Biochemist: The target is Cupin, from Thioflexithrix psekupsensis, with this sequence: MLLVKGNLFDTPSIPSASEHFEVLLQESGGQIERIISHHYASPPDFWYDSPQSEWVVLLRGQAALEFTDNTNTETILLNSGDYCRIAPRQRHRIAWTAENTLWLAVHFAESSPCD

The starting minibinder is: NESAEERIRRIARELIAIYDERSEAIYRELGEDSSVAIELVPQLHRAMNLLYNQAKREILANQ

Folding the sequences together gives this model.
């Protein structure tokens, strides 16, 4: 039997004002990745969206996400244990993160027919 | 004449424009549900962020 075991909290050192992404699982219809952020913010005026749904949990640290929909911008503060569900094409960005912030993100297709 | 902050913002705008153009083209050519597009566009995003942060660090180190 082949075992694949890891520990999300075994994190590499990365430079300040940066992020590190590691794909932990890539399968048809989905992706799981670990993200490490140190005092990071999205570039000015950058808004990210994806055709996939995302579920993200903050495992360590603190962060603020900004969401927008043409008219309103909302900021959500995340502490350890908080999670957020991001709809397909929901525009968002990182306003800031604390030092040594650890995220787990799951990406999946929203309408995966029970094919 | 351009301050460090003005230069950083200009570089961000330039990189974002490239990202937007390329990501839209990828989705248009391959489809939003294409497995290739779903893998490739996030890598473009990460490349943009890497370049932005490297340029920002260089600009700040030289002021």
């Amino acid at each position: 039997m082949l075992l694949v075991k890891g520990n999300l909290f075994d994190t590499p050192s990365i430079p300040s004002a940066s992020e590190h992404f590691e794909v932990l699982l890539q399968e048809s219809g989905g992706q799981i990745e670990r993200i490490i952020s140190h005092h990071y913010a999205s570039p000015p005026d950058f808004w990210y969206d994806s055709p996939q749904s995302e579920w993200v949990v903050l495992l360590r640290g603190q962060a603020a996400l900004e969401f927008t929909d043409n008219t309103n911008t909302e900021t959500i503060l995340l502490n350890s244990g908080d999670y957020c569900r991001i709809a397909p094409r929901q525009r968002h960005r990182i306003a800031w993160t604390a030092e040594n912030t650890l995220w787990l993100a799951v990406h999946f297709a929203e309408s995966s027919p029970c094919d | 004449n351009e301050s460090a902050e003005e230069r950083i913002r200009r570089i961000a705008r330039e990189l974002i424009a490239i990202y937007d153009e390329r990501s839209e083209a990828i989705y248009r050519e391959l489809g939003e549900d294409s497995s290739v597009a779903i893998e490739l566009v996030p890598q473009l995003h990460r490349a943009m962020n890497l370049l932005y942060n490297q340029a920002k660090r260089e600009i700040l180190a030289n002021q």

Structural biologist: However plausible they seem, the structures and binding effects that follow are all computed, and none is measured.

Biochemist: What does N49E do to the binder?

Structural biologist: Predicted binding is reduced. In the parent, N49 on the binder's second helix forms a hydrogen bond with target Y40. With glutamate there, the binder cannot be placed reliably, so there are no new contacts to interpret. One possibility is that a negative charge is unwelcome so near target E19. The starting design remains the parent.

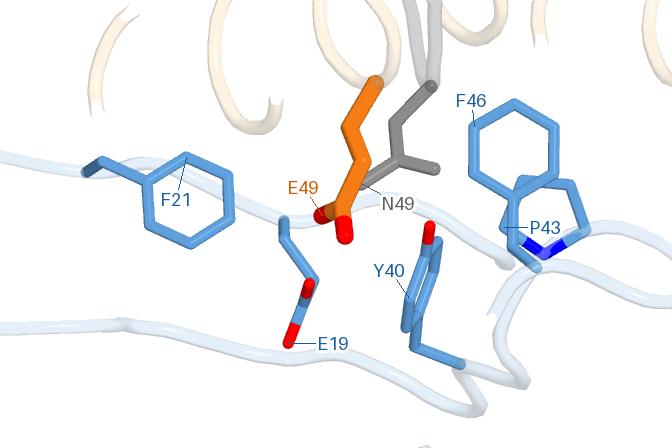
Binder replacement N49E near target E19, F21, Y40, P43 and F46, with the old side chain in gray, the new one in orange and target residues in blue. Here and below, any dashes link polar atoms that lie close in one sampled model; only those that persist from model to model count as bonds in the text.

Biochemist: How does Y27L, in the first helix, compare?

Structural biologist: Predicted binding is essentially unchanged. The tyrosine rests against target P51, while the shorter leucine makes no lasting contact. Elsewhere, binder Y52 gains target S42, and binder N53 gains a hydrogen bond to the backbone of target A41. Binder R9, Y19 and E39 lose their contacts with target P44, Y48 and Q26, respectively. These shifts may offset one another, and the parent stays.

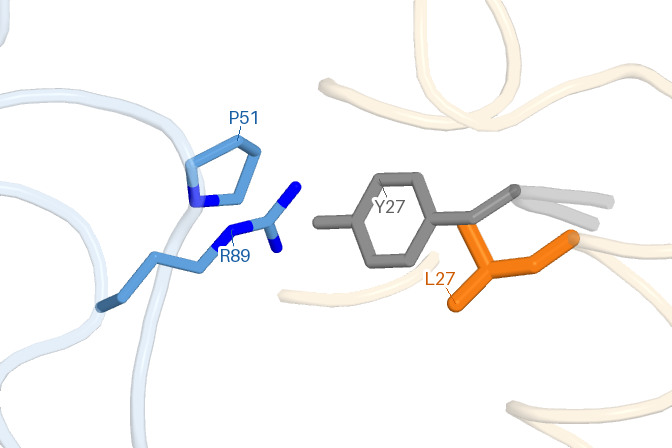
Binder replacement Y27L with target P51 and R89.

Biochemist: What about Q43R, in the second helix?

Structural biologist: Predicted affinity increases, and this design becomes the parent. Neither side chain touches the target consistently, and binder Y27 and E39 actually lose their contacts with target P51 and Q26. The contacts therefore don't explain the gain. Arginine might support the helix or complement the target's net negative charge, but that is conjecture.

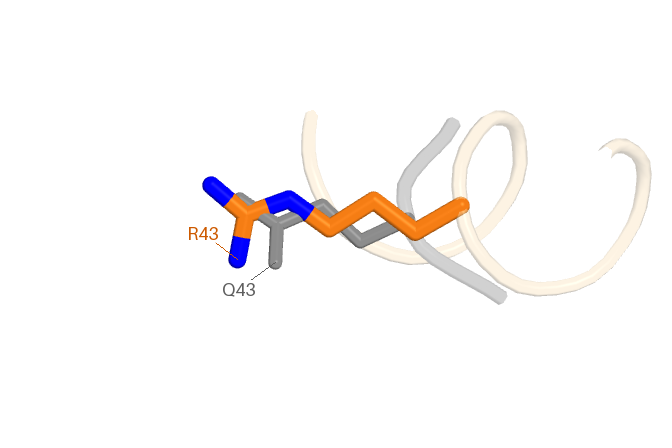
Binder replacement Q43R, with no target residue near enough to be drawn.

Biochemist: And N53I, added to that?

Structural biologist: The predicted effect is positive, so I53 is carried forward with R43. The asparagine lies against target A17 and Y40 and forms a hydrogen bond with the backbone of A41. Isoleucine gives up that bond and settles against target S18 and Y40. Binder Y27 and E39 regain their contacts, while binder I16 loses one with target P43. I infer that a nonpolar surface beside the Y40 ring is worth more here than the hydrogen bond, which has to compete with water.

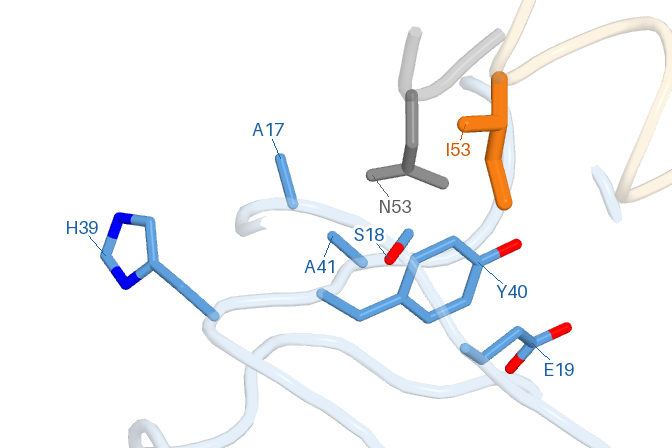
Binder replacement N53I with target A17, S18, E19, H39, Y40 and A41.

Biochemist: What happens with E32M, in the loop between the helices?

Structural biologist: Predicted affinity decreases sharply. Binder E32 touches target P51 and forms a salt bridge with target R89. Methionine touches both but has no charge to pair with the arginine. Binder I38 also picks up target P51, and binder E39 loses target Q26. The missing charge pair is the likeliest cause, which suggests that filling the same space is not enough. The parent keeps E32.

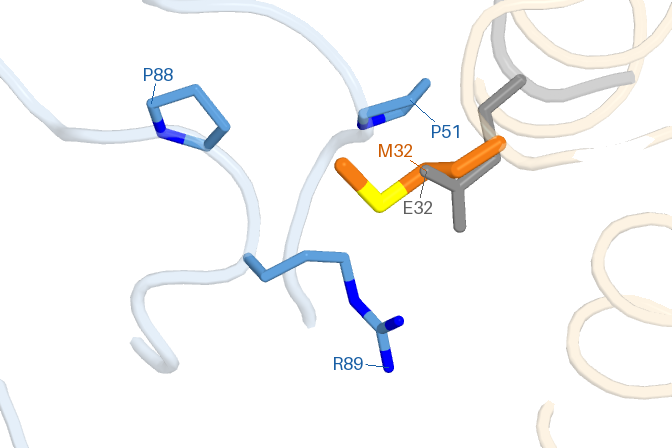
Binder replacement E32M with target P51, P88 and R89.

Biochemist: How does the design with P42K+L50Q fare?

Structural biologist: It is superior by the score and becomes the parent. Both positions are in the second helix. Binder P42 only grazes target Y48, whereas lysine forms a hydrogen bond with target Q31. Binder L50 has no regular partner, whereas glutamine bonds to the backbone of target E19. Binder I38 again gains target P51, and binder E39 loses its close contact with target Q26.

Biochemist: Which replacement is responsible?

Structural biologist: They arrive together, so neither can take the credit. Each supplies a long polar side chain that reaches a partner, and removing a proline may also make the helix more regular.

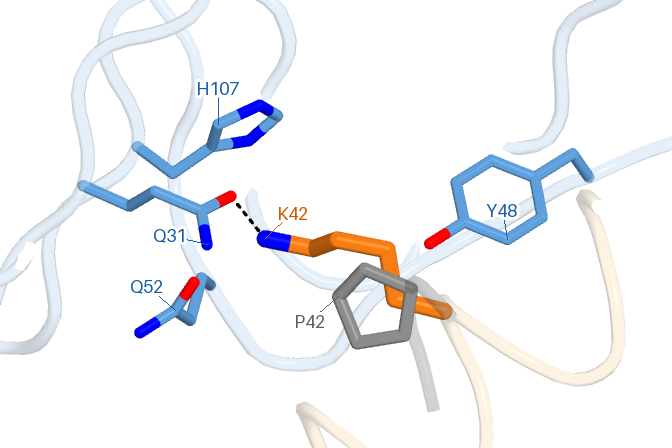
Binder replacement P42K with target Q31, Y48, Q52 and H107.

Biochemist: What is the effect of Y52F?

Structural biologist: The predicted effect is neutral. Binder Y52, in the second helix, lies against target P43 and P44, and phenylalanine does the same. Aromatic rings sit well against prolines, so the ring seems to do the work, with little help from the hydroxyl. The parent retains tyrosine.

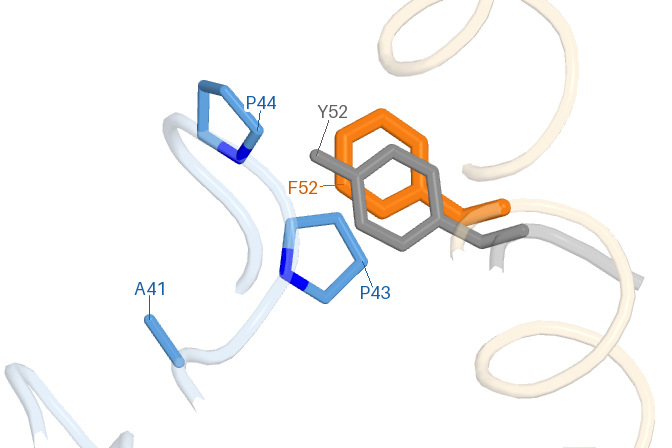
Binder replacement Y52F with target A41, P43 and P44.

Biochemist: Returning to binder position 49, what does N49F give?

Structural biologist: A large decrease in predicted affinity. In the current parent, N49 forms its hydrogen bond with target E19. Phenylalanine presses against target S18, E19 and Y40 but cannot make that bond, and it may shield the carboxylate from water. Taken with N49E, this suggests a site for a small, neutral hydrogen-bond donor. N49 stays.

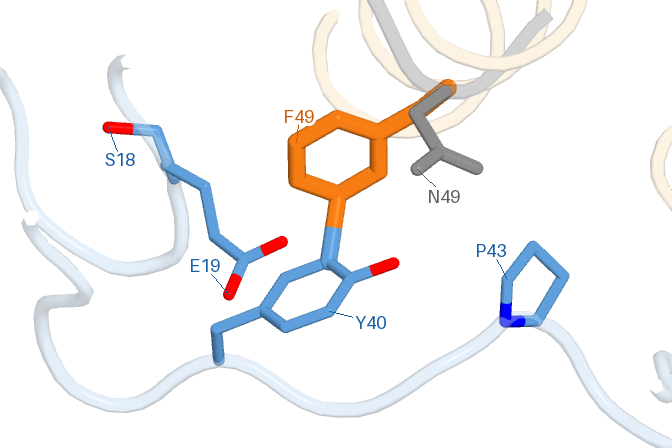
Binder replacement N49F with target S18, E19, Y40 and P43.

Biochemist: How about S35P?

Structural biologist: Predicted binding is unchanged, or nearly so. Neither residue engages the target in a sustained way. The position is at the start of the second helix, where proline's inability to donate a backbone hydrogen bond usually costs little. That may explain the tolerance, and the parent is unaltered.

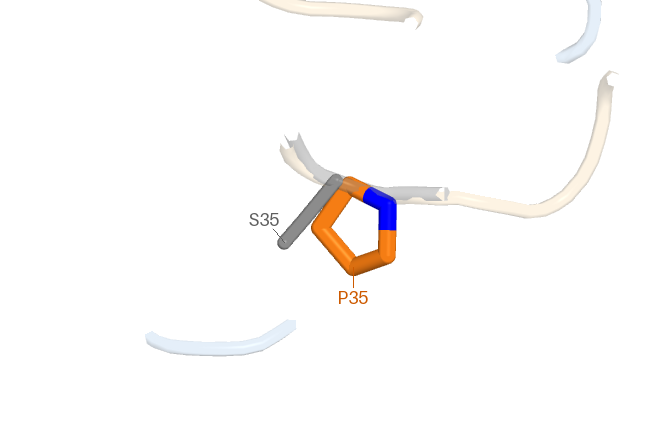
Binder replacement S35P, with no target residue close enough to be drawn.

Biochemist: What comes of Y27H?

Structural biologist: It is about level with the parent by the score and is not adopted. Like leucine, histidine fails to keep the tyrosine's contact with target P51. Meanwhile, binder D33 in the loop gains a salt bridge with target R89. That could compensate, although the two results at position 27 together suggest that its contact is dispensable.

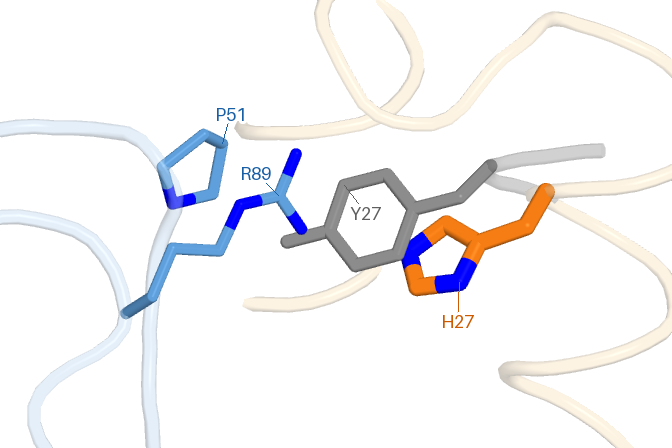
Binder replacement Y27H with target P51 and R89.

Biochemist: And R46N, in the middle of the second helix?

Structural biologist: The predicted effect is strongly negative. Binder R46 lies against target F21 and forms a salt bridge with target E33, an arrangement that suits arginine's length and flat, charged tip. The short, neutral asparagine only brushes F21 and makes no salt bridge. Binder K42 gains a contact with target H107, apparently too little to compensate. The parent keeps arginine.

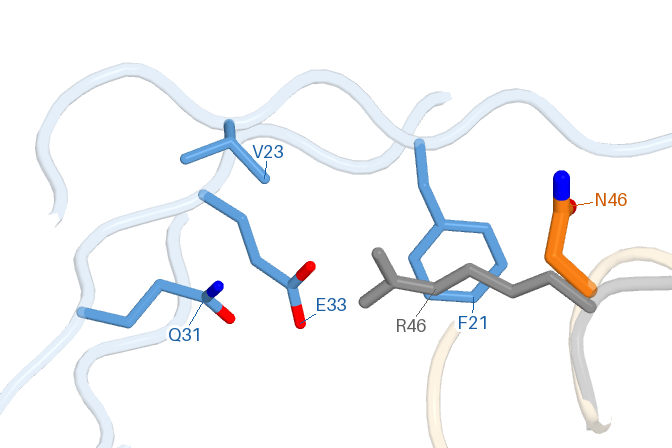
Binder replacement R46N with target F21, V23, Q31 and E33.

Biochemist: What does R46D do at the same position?

Structural biologist: Predicted binding is reduced, so R46 again stays. Aspartate also loses the bridge to target E33 and hardly reaches target F21. The penalty is smaller than with asparagine, which the contacts don't explain and which argues against charge repulsion as the main cause. What both replacements lack is arginine's reach and positive charge.

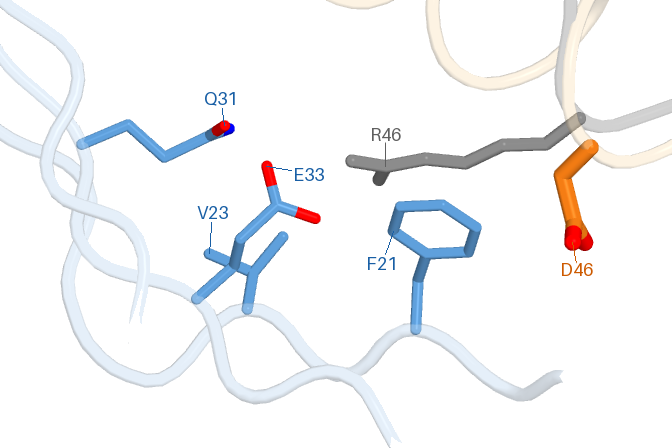
Binder replacement R46D with target F21, V23, Q31 and E33.

Biochemist: What is the outcome for L51A+Y52F?

Structural biologist: Predicted affinity stays about the same. Binder position 51 has no persistent target contact as either leucine or alanine, and F52 keeps the ring against target P43 and P44. Since Y52F alone is also neutral, trimming L51 appears to cost little. Neither replacement is carried forward.

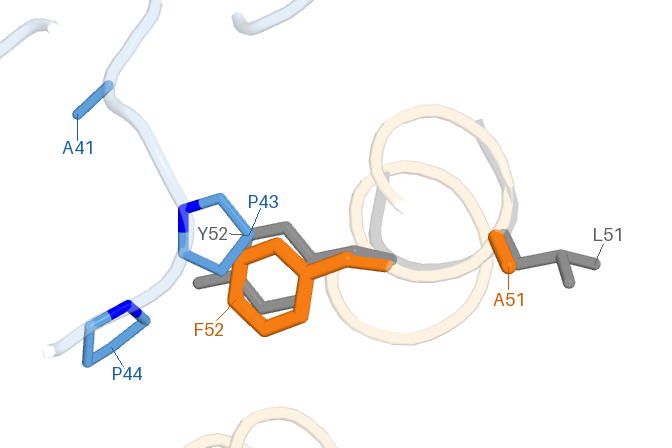
Binder replacements L51A+Y52F with target A41, P43 and P44.

Biochemist: And R22L+R57A, one in each helix?

Structural biologist: That design is far inferior by the score. In the parent, binder R22 has no stable target contact, while binder R57 forms a hydrogen bond with the backbone of target S16. The variant has no trustworthy bound position, so its contacts are unknown. Alanine could not make that side-chain bond, but losing R22 might also disturb the binder's fold, and both replacements remove positive charge. The pair doesn't separate these causes, and both arginines stay.

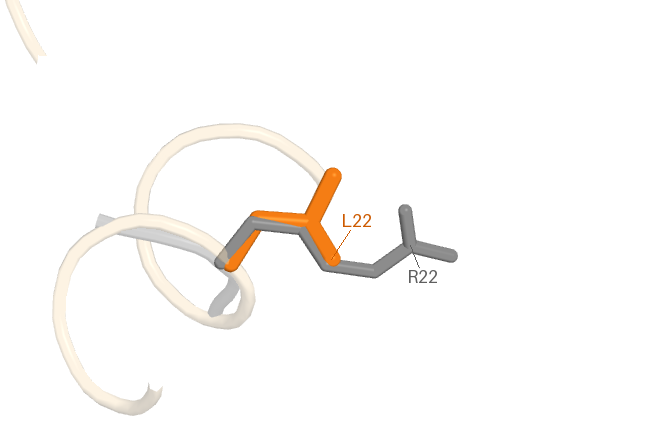
Binder replacement R22L, with the variant laid onto the parent's pose and no target residue near enough to be drawn.

Biochemist: How does Y19F turn out?

Structural biologist: Predicted affinity decreases. Binder Y19, in the first helix, sits against target F46, and phenylalanine preserves that contact. Elsewhere, binder I16 gains target D45, and binder N49 loses its hydrogen bond to target E19. The hydroxyl may help position the binder so that this bond forms, but the link is indirect and uncertain. The parent keeps tyrosine.

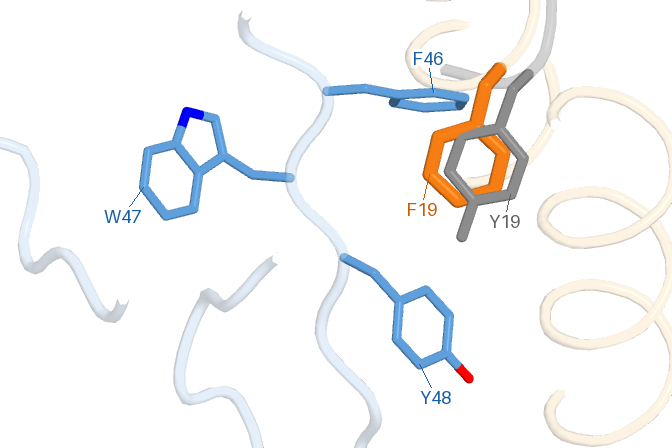
Binder replacement Y19F with target F46, W47 and Y48.

Biochemist: What about E39Y?

Structural biologist: The predicted effect is negative. Binder E39, early in the second helix, makes only glancing contact with target Q26 and Q31. Tyrosine just brushes Q26, while binder K42 gains target H107. Such light contacts explain little, though a bulky ring may suit this polar edge less well than a carboxylate. The replacement is dropped.

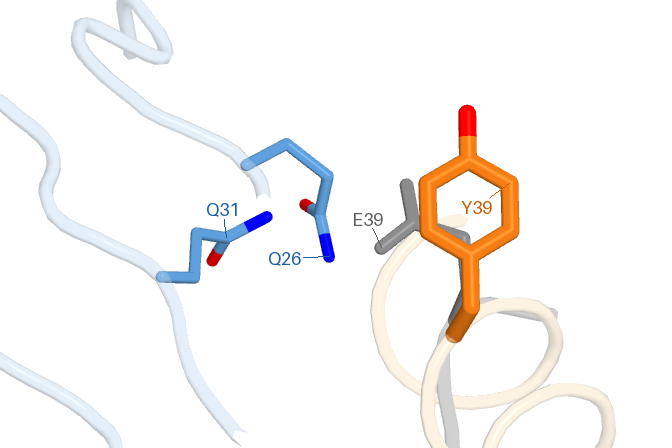
Binder replacement E39Y with target Q26 and Q31.

Biochemist: How does R57K compare with the parent?

Structural biologist: It is inferior by the score. Toward the end of the second helix, binder R57 bonds to the backbone of target S16, whereas lysine finds no lasting partner. The charge is the same, so arginine's reach and hydrogen-bonding geometry probably matter. This fits the result for R22L+R57A without clearing R22L. R57 is retained.

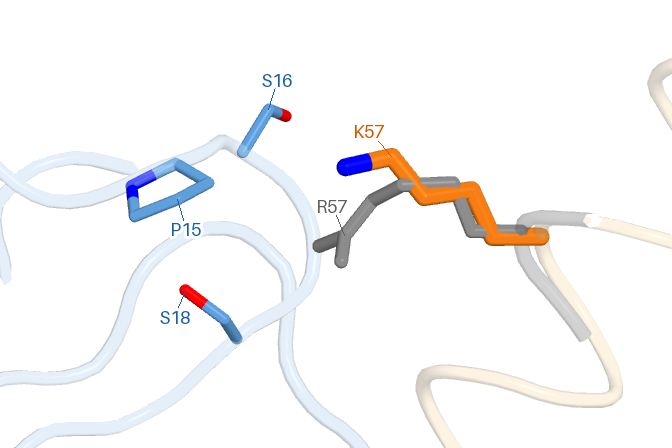
Binder replacement R57K with target P15, S16 and S18.

Biochemist: And E39D?

Structural biologist: Predicted binding is effectively unchanged, and the parent stands. Aspartate skims target Q26 and Q31 much as glutamate does. Set beside E39Y, this suggests that an acidic or compact polar side chain suits the position, with its exact length mattering little.

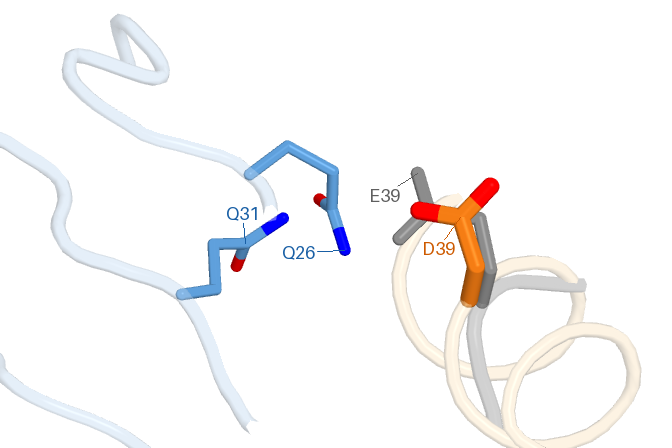
Binder replacement E39D with target Q26 and Q31.

Biochemist: Which design is best overall?

Structural biologist: The one carrying P42K+Q43R+L50Q+N53I. Its predicted binding is greatly improved over the start, and its interface is modelled with confidence. Its sequence is: NESAEERIRRIARELIAIYDERSEAIYRELGEDSSVAIELVKRLHRAMNQLYIQAKREILANQ

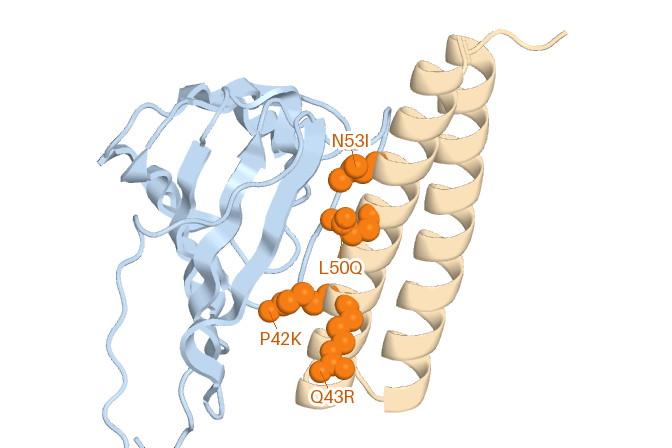
The whole final complex, with the target in pale blue, the binder in pale orange and the side chains that differ from the start as orange spheres.

Biochemist: So what does this target want from a binder?

Structural biologist: The predictions favor a largely nonpolar patch against target P43, P44, F46 and Y48. Binder A12, I16, Y19, H45, M48 and Y52 provide it, though only positions 19 and 52 are varied here. Either tyrosine or phenylalanine serves at 52, while 19 prefers tyrosine. Binder I53 adds a favorable nonpolar contact with target S18 and Y40, and binder I38 and the more replaceable Y27 cover target P51.

Around that patch, they favor specific polar partners. Binder position 46 needs arginine for target F21 and E33, 49 a small neutral donor for target E19, and 57 arginine for the backbone of target S16. Binder K42 and Q50 are favored as a pair, bonding to target Q31 and the E19 backbone, and R43 helps for reasons the contacts don't reveal. Glutamate is also worth keeping at binder position 32, although its salt bridge to target R89 is not among the final model's main contacts.

The predictions argue against shortening R46, putting an acid or a large ring at 49, making 32 nonpolar or placing tyrosine at 39. Even conservative replacements need care, since both Y19F and R57K reduce predicted binding.